# Designing a nanobody against RuvX

The target is the Holliday junction resolvase RuvX from Acidocella sp., possibly a single domain of it: MGLHNLAEFAGLLQPGQRLLALDPGSKRIGVALSDVGRAVASPYRVLARAKMKQNATEIAAICAREGVGGLVVGLALEADQRLGPRAQAARDWAHGISAATGLPVLMVDESLTSFEAHEQMIEAGVSRARRAEVIDKVAAAAILRRAIALLSPR

The starting nanobody, numbered sequentially along its chain: QVQLVETGGGLVQTGGSLRLSCKASGRTSSIYTMGWFRQAPGKERDFVAKIYWRVGVTTYADSVKGRFTISRDNASNMVYLLMNNLKPEDTAVYYCAANLGPVVAPVDNRENLYWGQGTQVTVSS

The predicted pose of the binder on its target:
């Protein structure tokens, strides 16, 4: 439980457990889910940002239903590679979700993930209106893809 | 892992220009960002510039915007810092830095960075 470096996080995952990525925004939380093999990231859901107790309950229910063994939380580093106030708040939020779910968390730099998500959807021909509807969960999938790549053997 | 070697430091007059280079070797296929930091005597190591390796997006400290340009050559695994209109306050040891993935260390993220040995830049009056 708690926040882990990459090696610790990888060691806590059991075969067949999925990953869930969370991109907490001011109004919405983007959610993405991996397959059981932890090779494919898919946009899953957008939750309304609420107080910790409500959001933690919603996320815990998703984790139980989908067999999630680890959480991935995105945050934006300062240019100088330090955690600024927003990143510290995201870290504190991640601690709360970890405590409520009992699941380990890996934190991932979310820099450019919204840009990547928009480019992916434009390349796939997704309309402007549709992109606005789903951007949060597509960005969460980009965050999850980063975690999957980090966890893959090379 | 990755090794970083800086070159191009030296003594330059106020208003002058200098170009620093950093060669990356080792596990260079994993590079996520490259950048430059500097450390003046008695001060902490400060951010100067960063480039996201694959897409080429750049970020600068306010104190160097408009004067310094970071660039990269992916084929040769080089990152550069072109420093124009140099001032005495730019005097420092300049360090090349690399991050090999978008993972964030929860306490001190600079623990994830690989560093070069540094190259001295001295700007005289």
């Amino acid at each position: 439980m708690g926040l882990h470096n990459l090696a610790e996080f990888a060691g806590l995952l059991q075969p067949g457990q999925r990953l869930l990525a969370l991109d907490p925004g001011s109004k919405r939380i983007g959610v993405a889910l991996s397959d059981v093999g932890r090779a494919v990231a898919s946009p899953y859901r957008v939750l309304a940002r609420a107080k910790m107790k409500q959001n933690a309950t919603e996320i815990a229910a998703i984790c139980a239903r989908e067999g999630v063994g680890g959480l991935v939380v995105g945050l934006a580093l300062e240019a100088d590679q330090r955690l600024g106030p927003r990143a510290q708040a995201a870290r504190d939020w991640a601690h709360g979700i970890s405590a409520a779910t009992g699941l380990p968390v890996l934190m991932v730099d979310e820099s450019l993930t919204s840009f990547e998500a928009h480019e992916q959807m434009i390349e796939a021909g997704v309309s402007r209106a549709r992109r606005a509807e789903v951007i949060d969960k597509v960005a969460a999938a980009a965050i999850l893809r980063r975690a999957i790549a980090l966890l893959s053997p090379r | 892992q990755v090794q970083l070697v800086e070159t191009g430091g030296g003594l330059v007059q106020t208003g002058g220009s200098l170009r620093l280079s950093c060669k990356a070797s080792g596990r260079t296929s994993s590079i996520y960002t490259m950048g430059w930091f500097r450390q003046a005597p008695g001060k902490e190591r400060d951010f100067v510039a960063k480039i996201y390796w694959r897409v080429g997006v750049t970020t600068y400290a306010d104190s160097v915007k408009g004067r310094f340009t970071i660039s990269r050559d992916n084929a040769s695994n080089m990152v550069y810092l072109l420093m124009n209109n140099l001032k005495p306050e730019d005097t420092a040891v300049y360090y090349c830095a690399a991050n090999l993935g978008p993972v964030v260390a929860p306490v001190d993220n600079r623990e994830n960075l690989y560093w070069g040995q540094g190259t001295q830049v001295t700007v005289s009056s």

Every structure and outcome here is a model's prediction, and none is a laboratory measurement.

## Trial 1: Y52F

Y52F, in the binder's CDR2, leaves the modelled interface about level with the starting design, which remains the baseline. Tyrosine hydrogen-bonds to target S111 and lies against S111 and L112. Phenylalanine loses the bond but keeps the packing, suggesting that the ring matters more than its hydroxyl.

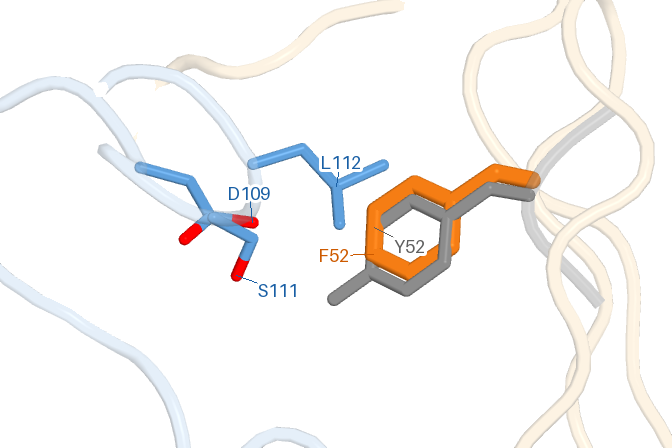
Y52F near target D109, S111 and L112, with the old side chain gray, the new one orange and target residues blue. The close-ups each come from a single predicted structure, whose polar contacts are dashed; the description keeps to bonds found in a majority of the models.

## Trial 2: Y32N

With Y32N in CDR1, the modelled interface deteriorates, and the mutation is dropped. Tyrosine rests against target D109 and hydrogen-bonds to both D109 and R146. The variant cannot be placed reliably. Asparagine can also form hydrogen bonds, but is probably too short to reach these partners.

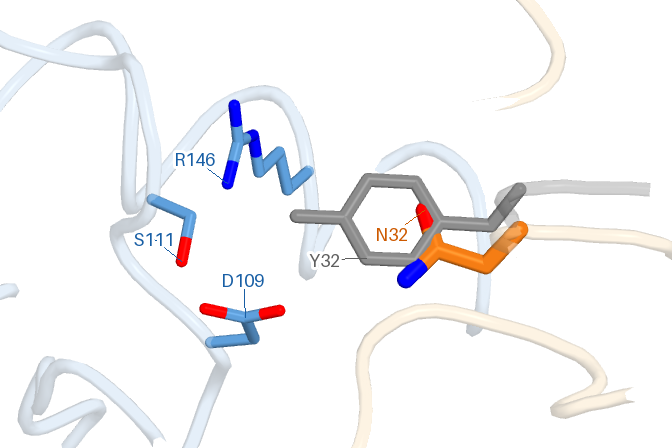
Y32N with target D109, S111 and R146.

## Trial 3: G101F + P102D

G101F + P102D, in CDR3, makes the design far less likely to bind, by the model, and is discarded. Binder G101 only grazes target L150, while P102 sits against V108, R146 and L150 and forms a backbone hydrogen bond with D109. The variant has no dependable pose. Bulk at 101 or a negative charge near D109 could be responsible, but the pair does not separate them.

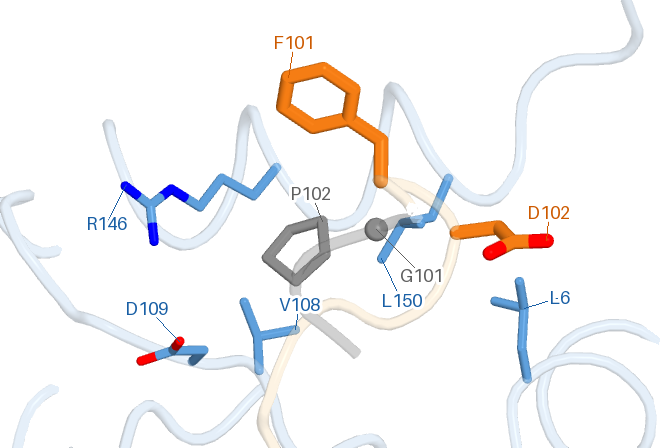
G101F + P102D laid onto the baseline's pose, with target L6, V108, D109, R146 and L150.

## Trial 4: R110Y

R110Y, in CDR3, is inferior by the score, so arginine stays. It forms a salt bridge with target D80, hydrogen-bonds to that residue's backbone and lies against R82, despite their shared positive charge. The model is unsure how the variant docks. Tyrosine may be a poor substitute for a long, flexible, charged side chain beside this loop.

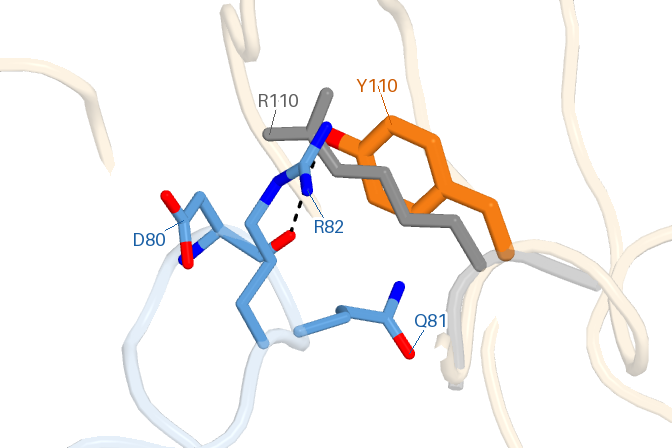
R110Y with target D80, Q81 and R82.

## Trial 5: P102F

P102F makes little difference to the score, and the baseline stands. Phenylalanine keeps the backbone hydrogen bond with target D109 and the contact with R146, but gives up V108 and L150. Elsewhere, binder N109 loses its bond to the target Q81 backbone, and binder R27 approaches the like-charged target R154. Proline itself seems dispensable, at least while the backbone pairing survives.

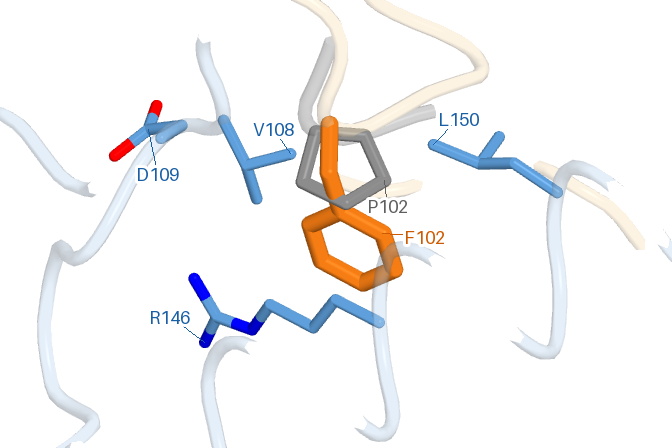
P102F with target V108, D109, R146 and L150.

## Trial 6: T33F + G101S

With T33F + G101S, the modelled interface improves greatly, and this becomes the baseline. In CDR1, phenylalanine settles against target Q81, which threonine hardly reached. Serine, like glycine, only brushes target L150. Binder N109 now also leans on Q81, and its bond to that backbone becomes a backbone-to-backbone one. A closer fit around Q81 may contribute, but neither mutation can be credited alone.

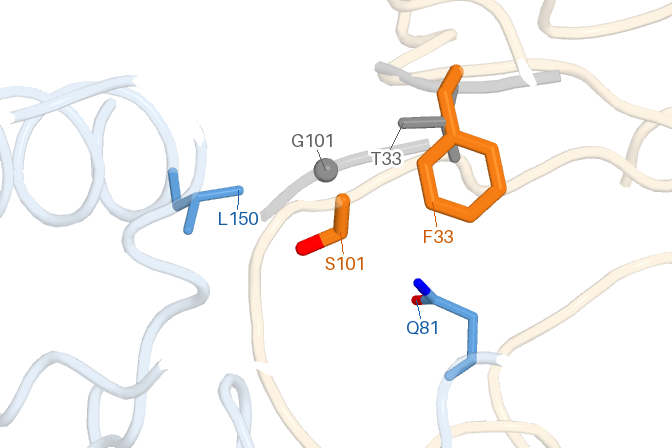
T33F + G101S with target Q81 and L150.

## Trial 7: Y52Q + P106F

Y52Q + P106F is far inferior by the score and is set aside. Glutamine retains target L112 but loses both the hydrogen bond and the packing with S111. In CDR3, phenylalanine keeps the backbone bond to target R91 but trades proline's contact with M107 for L3 and H4. Losing the ring at 52 or proline's rigidity at 106 could each be costly.

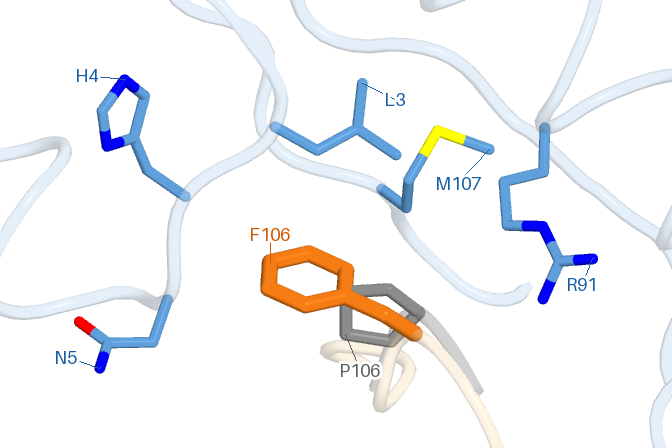
P106F with target L3, H4, N5, R91 and M107.

## Trial 8: F33L

After F33L, the design is more likely to bind, by the model, and it takes over as the baseline. Leucine makes only slight contact with target Q81, where phenylalanine sat firmly. Binder N109 gives up its closer contacts with Q81 and returns to its earlier bond with that backbone. Meanwhile binder K50, in CDR2, gains packing against target A79 and a hydrogen bond to its backbone. Leucine may let the target loop settle toward K50.

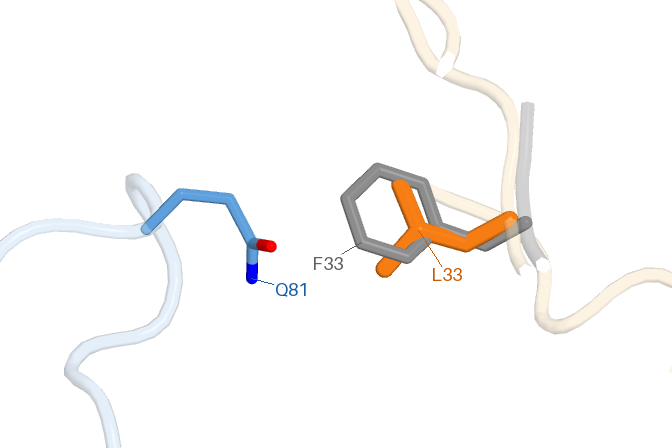
F33L beside target Q81.

## Trial 9: R110N

The modelled interface deteriorates with R110N, which is not kept. In this baseline, arginine lies along target R82 without its earlier salt bridge to D80. Asparagine removes the like-charge pairing but only skims D80, Q81 and R82. Binder framework residue E44 also loses its salt bridge with R82, and binder N109 leaves target L77. Arginine's long side chain may help hold this region together, outweighing any repulsion.

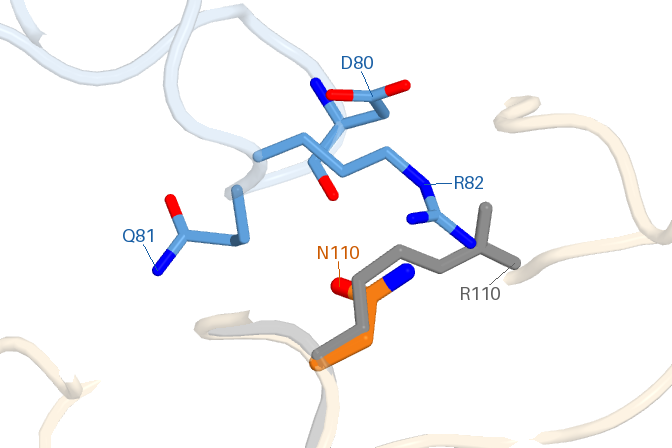
R110N with target D80, Q81 and R82.

## Trial 10: V103Y

V103Y, in CDR3, scores about the same, so valine stays. Valine touches target L106 and L150, whereas tyrosine keeps L106 and exchanges L150 for N5. Binder R110 also gains contact with target D80. The position appears to have room for a larger side chain without rewarding it.

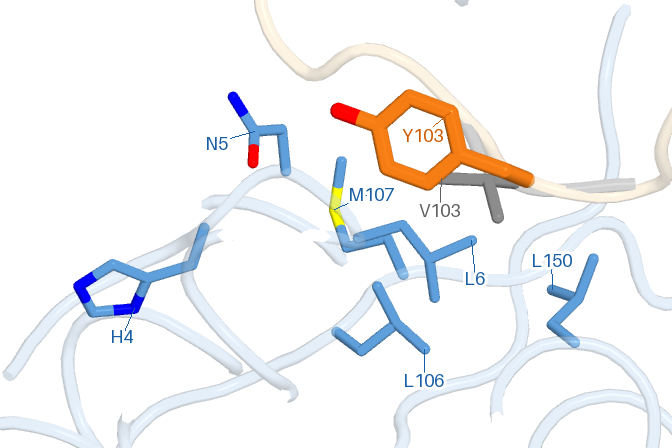
V103Y with target H4, N5, L6, L106, M107 and L150.

## Trial 11: S101N

S101N leaves the design less likely to bind, by the model, and serine is retained. Asparagine presses against target L150, which serine scarcely meets, while binder V103 loses its own contact there. A polar amide may be a poor replacement for valine against leucine. That lost contact is unlikely to be the whole explanation, since V103Y gave it up without penalty.

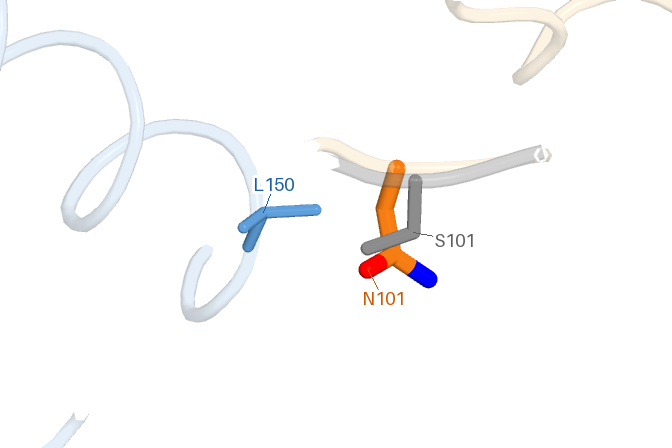
S101N beside target L150.

## Trial 12: N109S

By the score, N109S in CDR3 is inferior, and the baseline holds. Serine keeps the hydrogen bond to the target Q81 backbone and adds a bond and packing with L83, but loses L77. Binder V103 gains target L6, and binder P106 shifts from target M107 toward H4. The new contacts apparently do not repay the loss of the original fit.

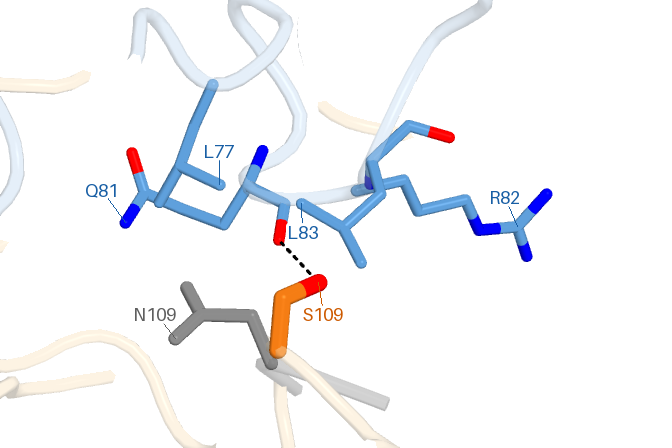
N109S with target L77, Q81, R82 and L83.

## Trial 13: K50Y + N109H

Under K50Y + N109H, the modelled interface deteriorates sharply, and neither mutation is kept. Tyrosine lies against target A79 and Q81 but lacks lysine's bond to the A79 backbone. Histidine keeps target L77 but loses the bond to the Q81 backbone, and binder P106 leaves target M107. These rings seem less able to reach the loop's backbone, though their separate costs are unknown.

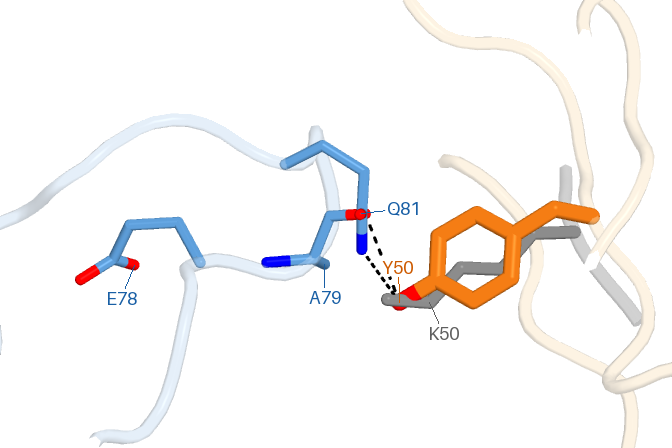
K50Y with target E78, A79 and Q81.

## Trial 14: T59L

The modelled interface is essentially unchanged by T59L in CDR2, and threonine stays. It has only a marginal contact with target A79 in this baseline, and leucine finds no consistent partner. The position probably contributes little.

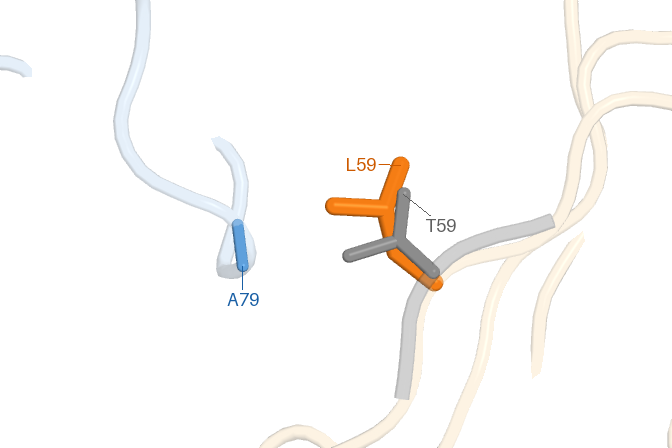
T59L near target A79.

## Trial 15: V104T

V104T, in CDR3, makes binding much less likely, by the model, and is rejected. Valine nestles among target L75, L77, M107, V108 and D109, with a backbone hydrogen bond to M107. Threonine keeps that bond but packs only against L77 and D109. Binder P106 also loses target M107, and binder N109 its bond to target Q81. The two side chains are similar in shape, so the likely cause is a hydroxyl replacing a methyl in a hydrophobic site.

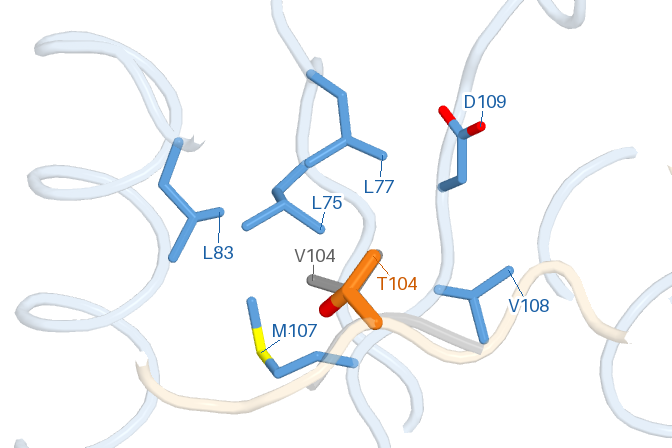
V104T with target L75, L77, L83, M107, V108 and D109.

## Trial 16: Y52F + S101G

Y52F + S101G is inferior by the score and is not carried forward. Phenylalanine again keeps the packing with target S111 and L112 while losing the hydrogen bond. Glycine stays as marginal to target L150 as serine. Because Y52F was neutral earlier, suspicion falls on glycine, perhaps through added loop flexibility. That test used a different baseline, however, so the inference is tentative.

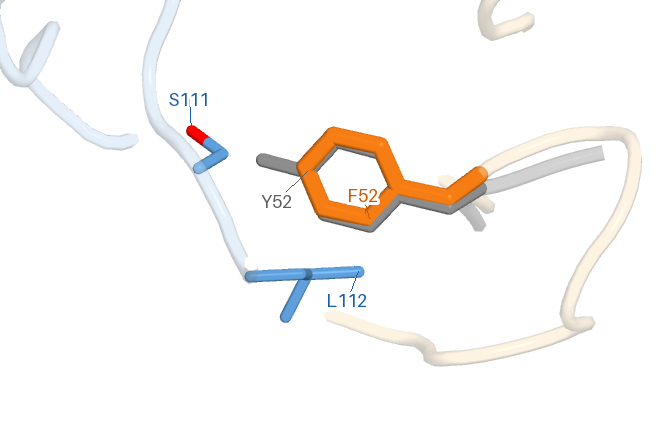
Y52F with target S111 and L112.

## Trial 17: L33V

With L33V, the modelled interface deteriorates, so leucine remains. Both side chains only graze target Q81, and binder R110 gains contact with target D80. The contacts do not explain the decline.

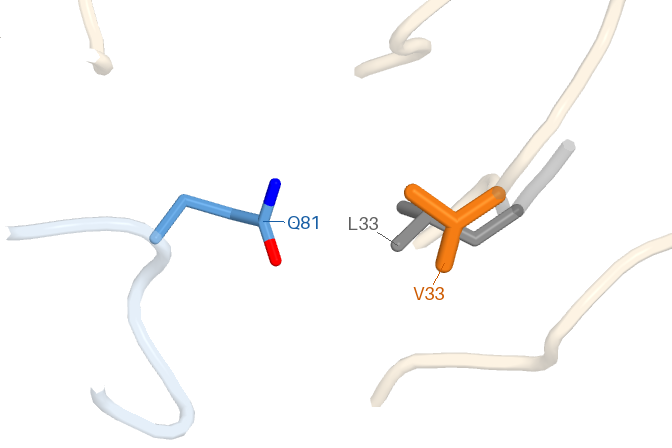
L33V beside target Q81.

## Trial 18: L33Y + Y52H

L33Y + Y52H is far inferior by the score and is dropped. Tyrosine packs and hydrogen-bonds with target Q81, while histidine keeps target L112 but loses S111. Binder R54 gains a salt bridge with target E116, and binder N109 bonds to Q81 itself instead of its backbone. Binder K50 loses its bond to the target A79 backbone. The new polar contacts seem not to offset these losses, and neither mutation can be blamed alone.

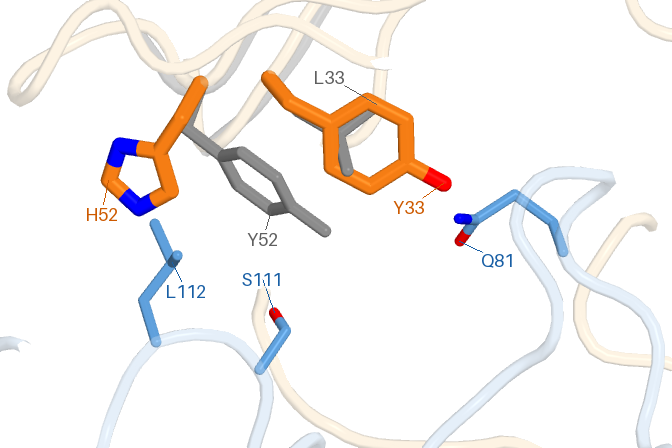
L33Y + Y52H with target Q81, S111 and L112.

## What this target wants from a binder

The best design comes from trial 8 and carries T33L + G101S relative to the start. It is far superior by the score, and its interface is predicted with confidence: QVQLVETGGGLVQTGGSLRLSCKASGRTSSIYLMGWFRQAPGKERDFVAKIYWRVGVTTYADSVKGRFTISRDNASNMVYLLMNNLKPEDTAVYYCAANLSPVVAPVDNRENLYWGQGTQVTVSS

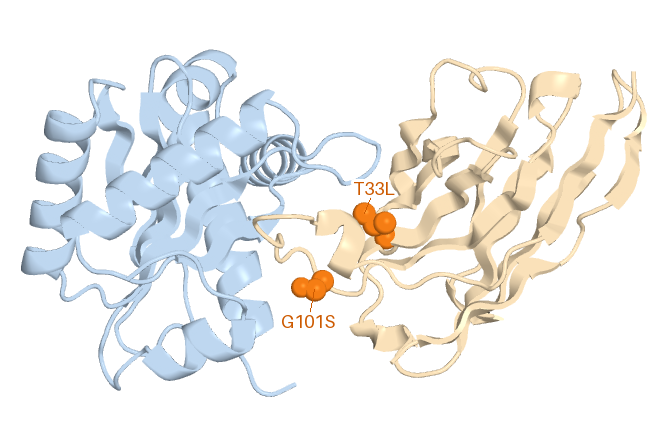
The final complex, with the target pale blue, the binder pale orange and side chains that differ from the start as orange spheres.

The predictions favor a CDR3 that pairs with the target's strand, through backbone bonds from binder 102 to target D109 and from binder 104 to target M107. Position 104 needs a nonpolar side chain such as valine against target L75 and L77. Binder Y32 supplies the reach to bond with target D109 and R146, and tyrosine or phenylalanine at 52 covers target S111 and L112.

Along the target loop from L77 to R82, the model prefers binder K50 and N109 bonding to the backbone. Binder R110 and E44 meet target R82, while framework F47 lies against A79 and D80. Leucine at 33 and serine at 101 are the favored choices, although each hardly touches the target. Positions 59, 102 and 103 tolerate the larger uncharged replacements tried singly, with no gain.

The predictions argue against polarity at 104, shortening Y32 or N109, replacing R110, and enlarging S101. Paired mutations that place a more polar residue at 52, or rings at 50 and 109, also fare badly. Extra contacts alone are a poor guide, since several variants gain them and still score lower.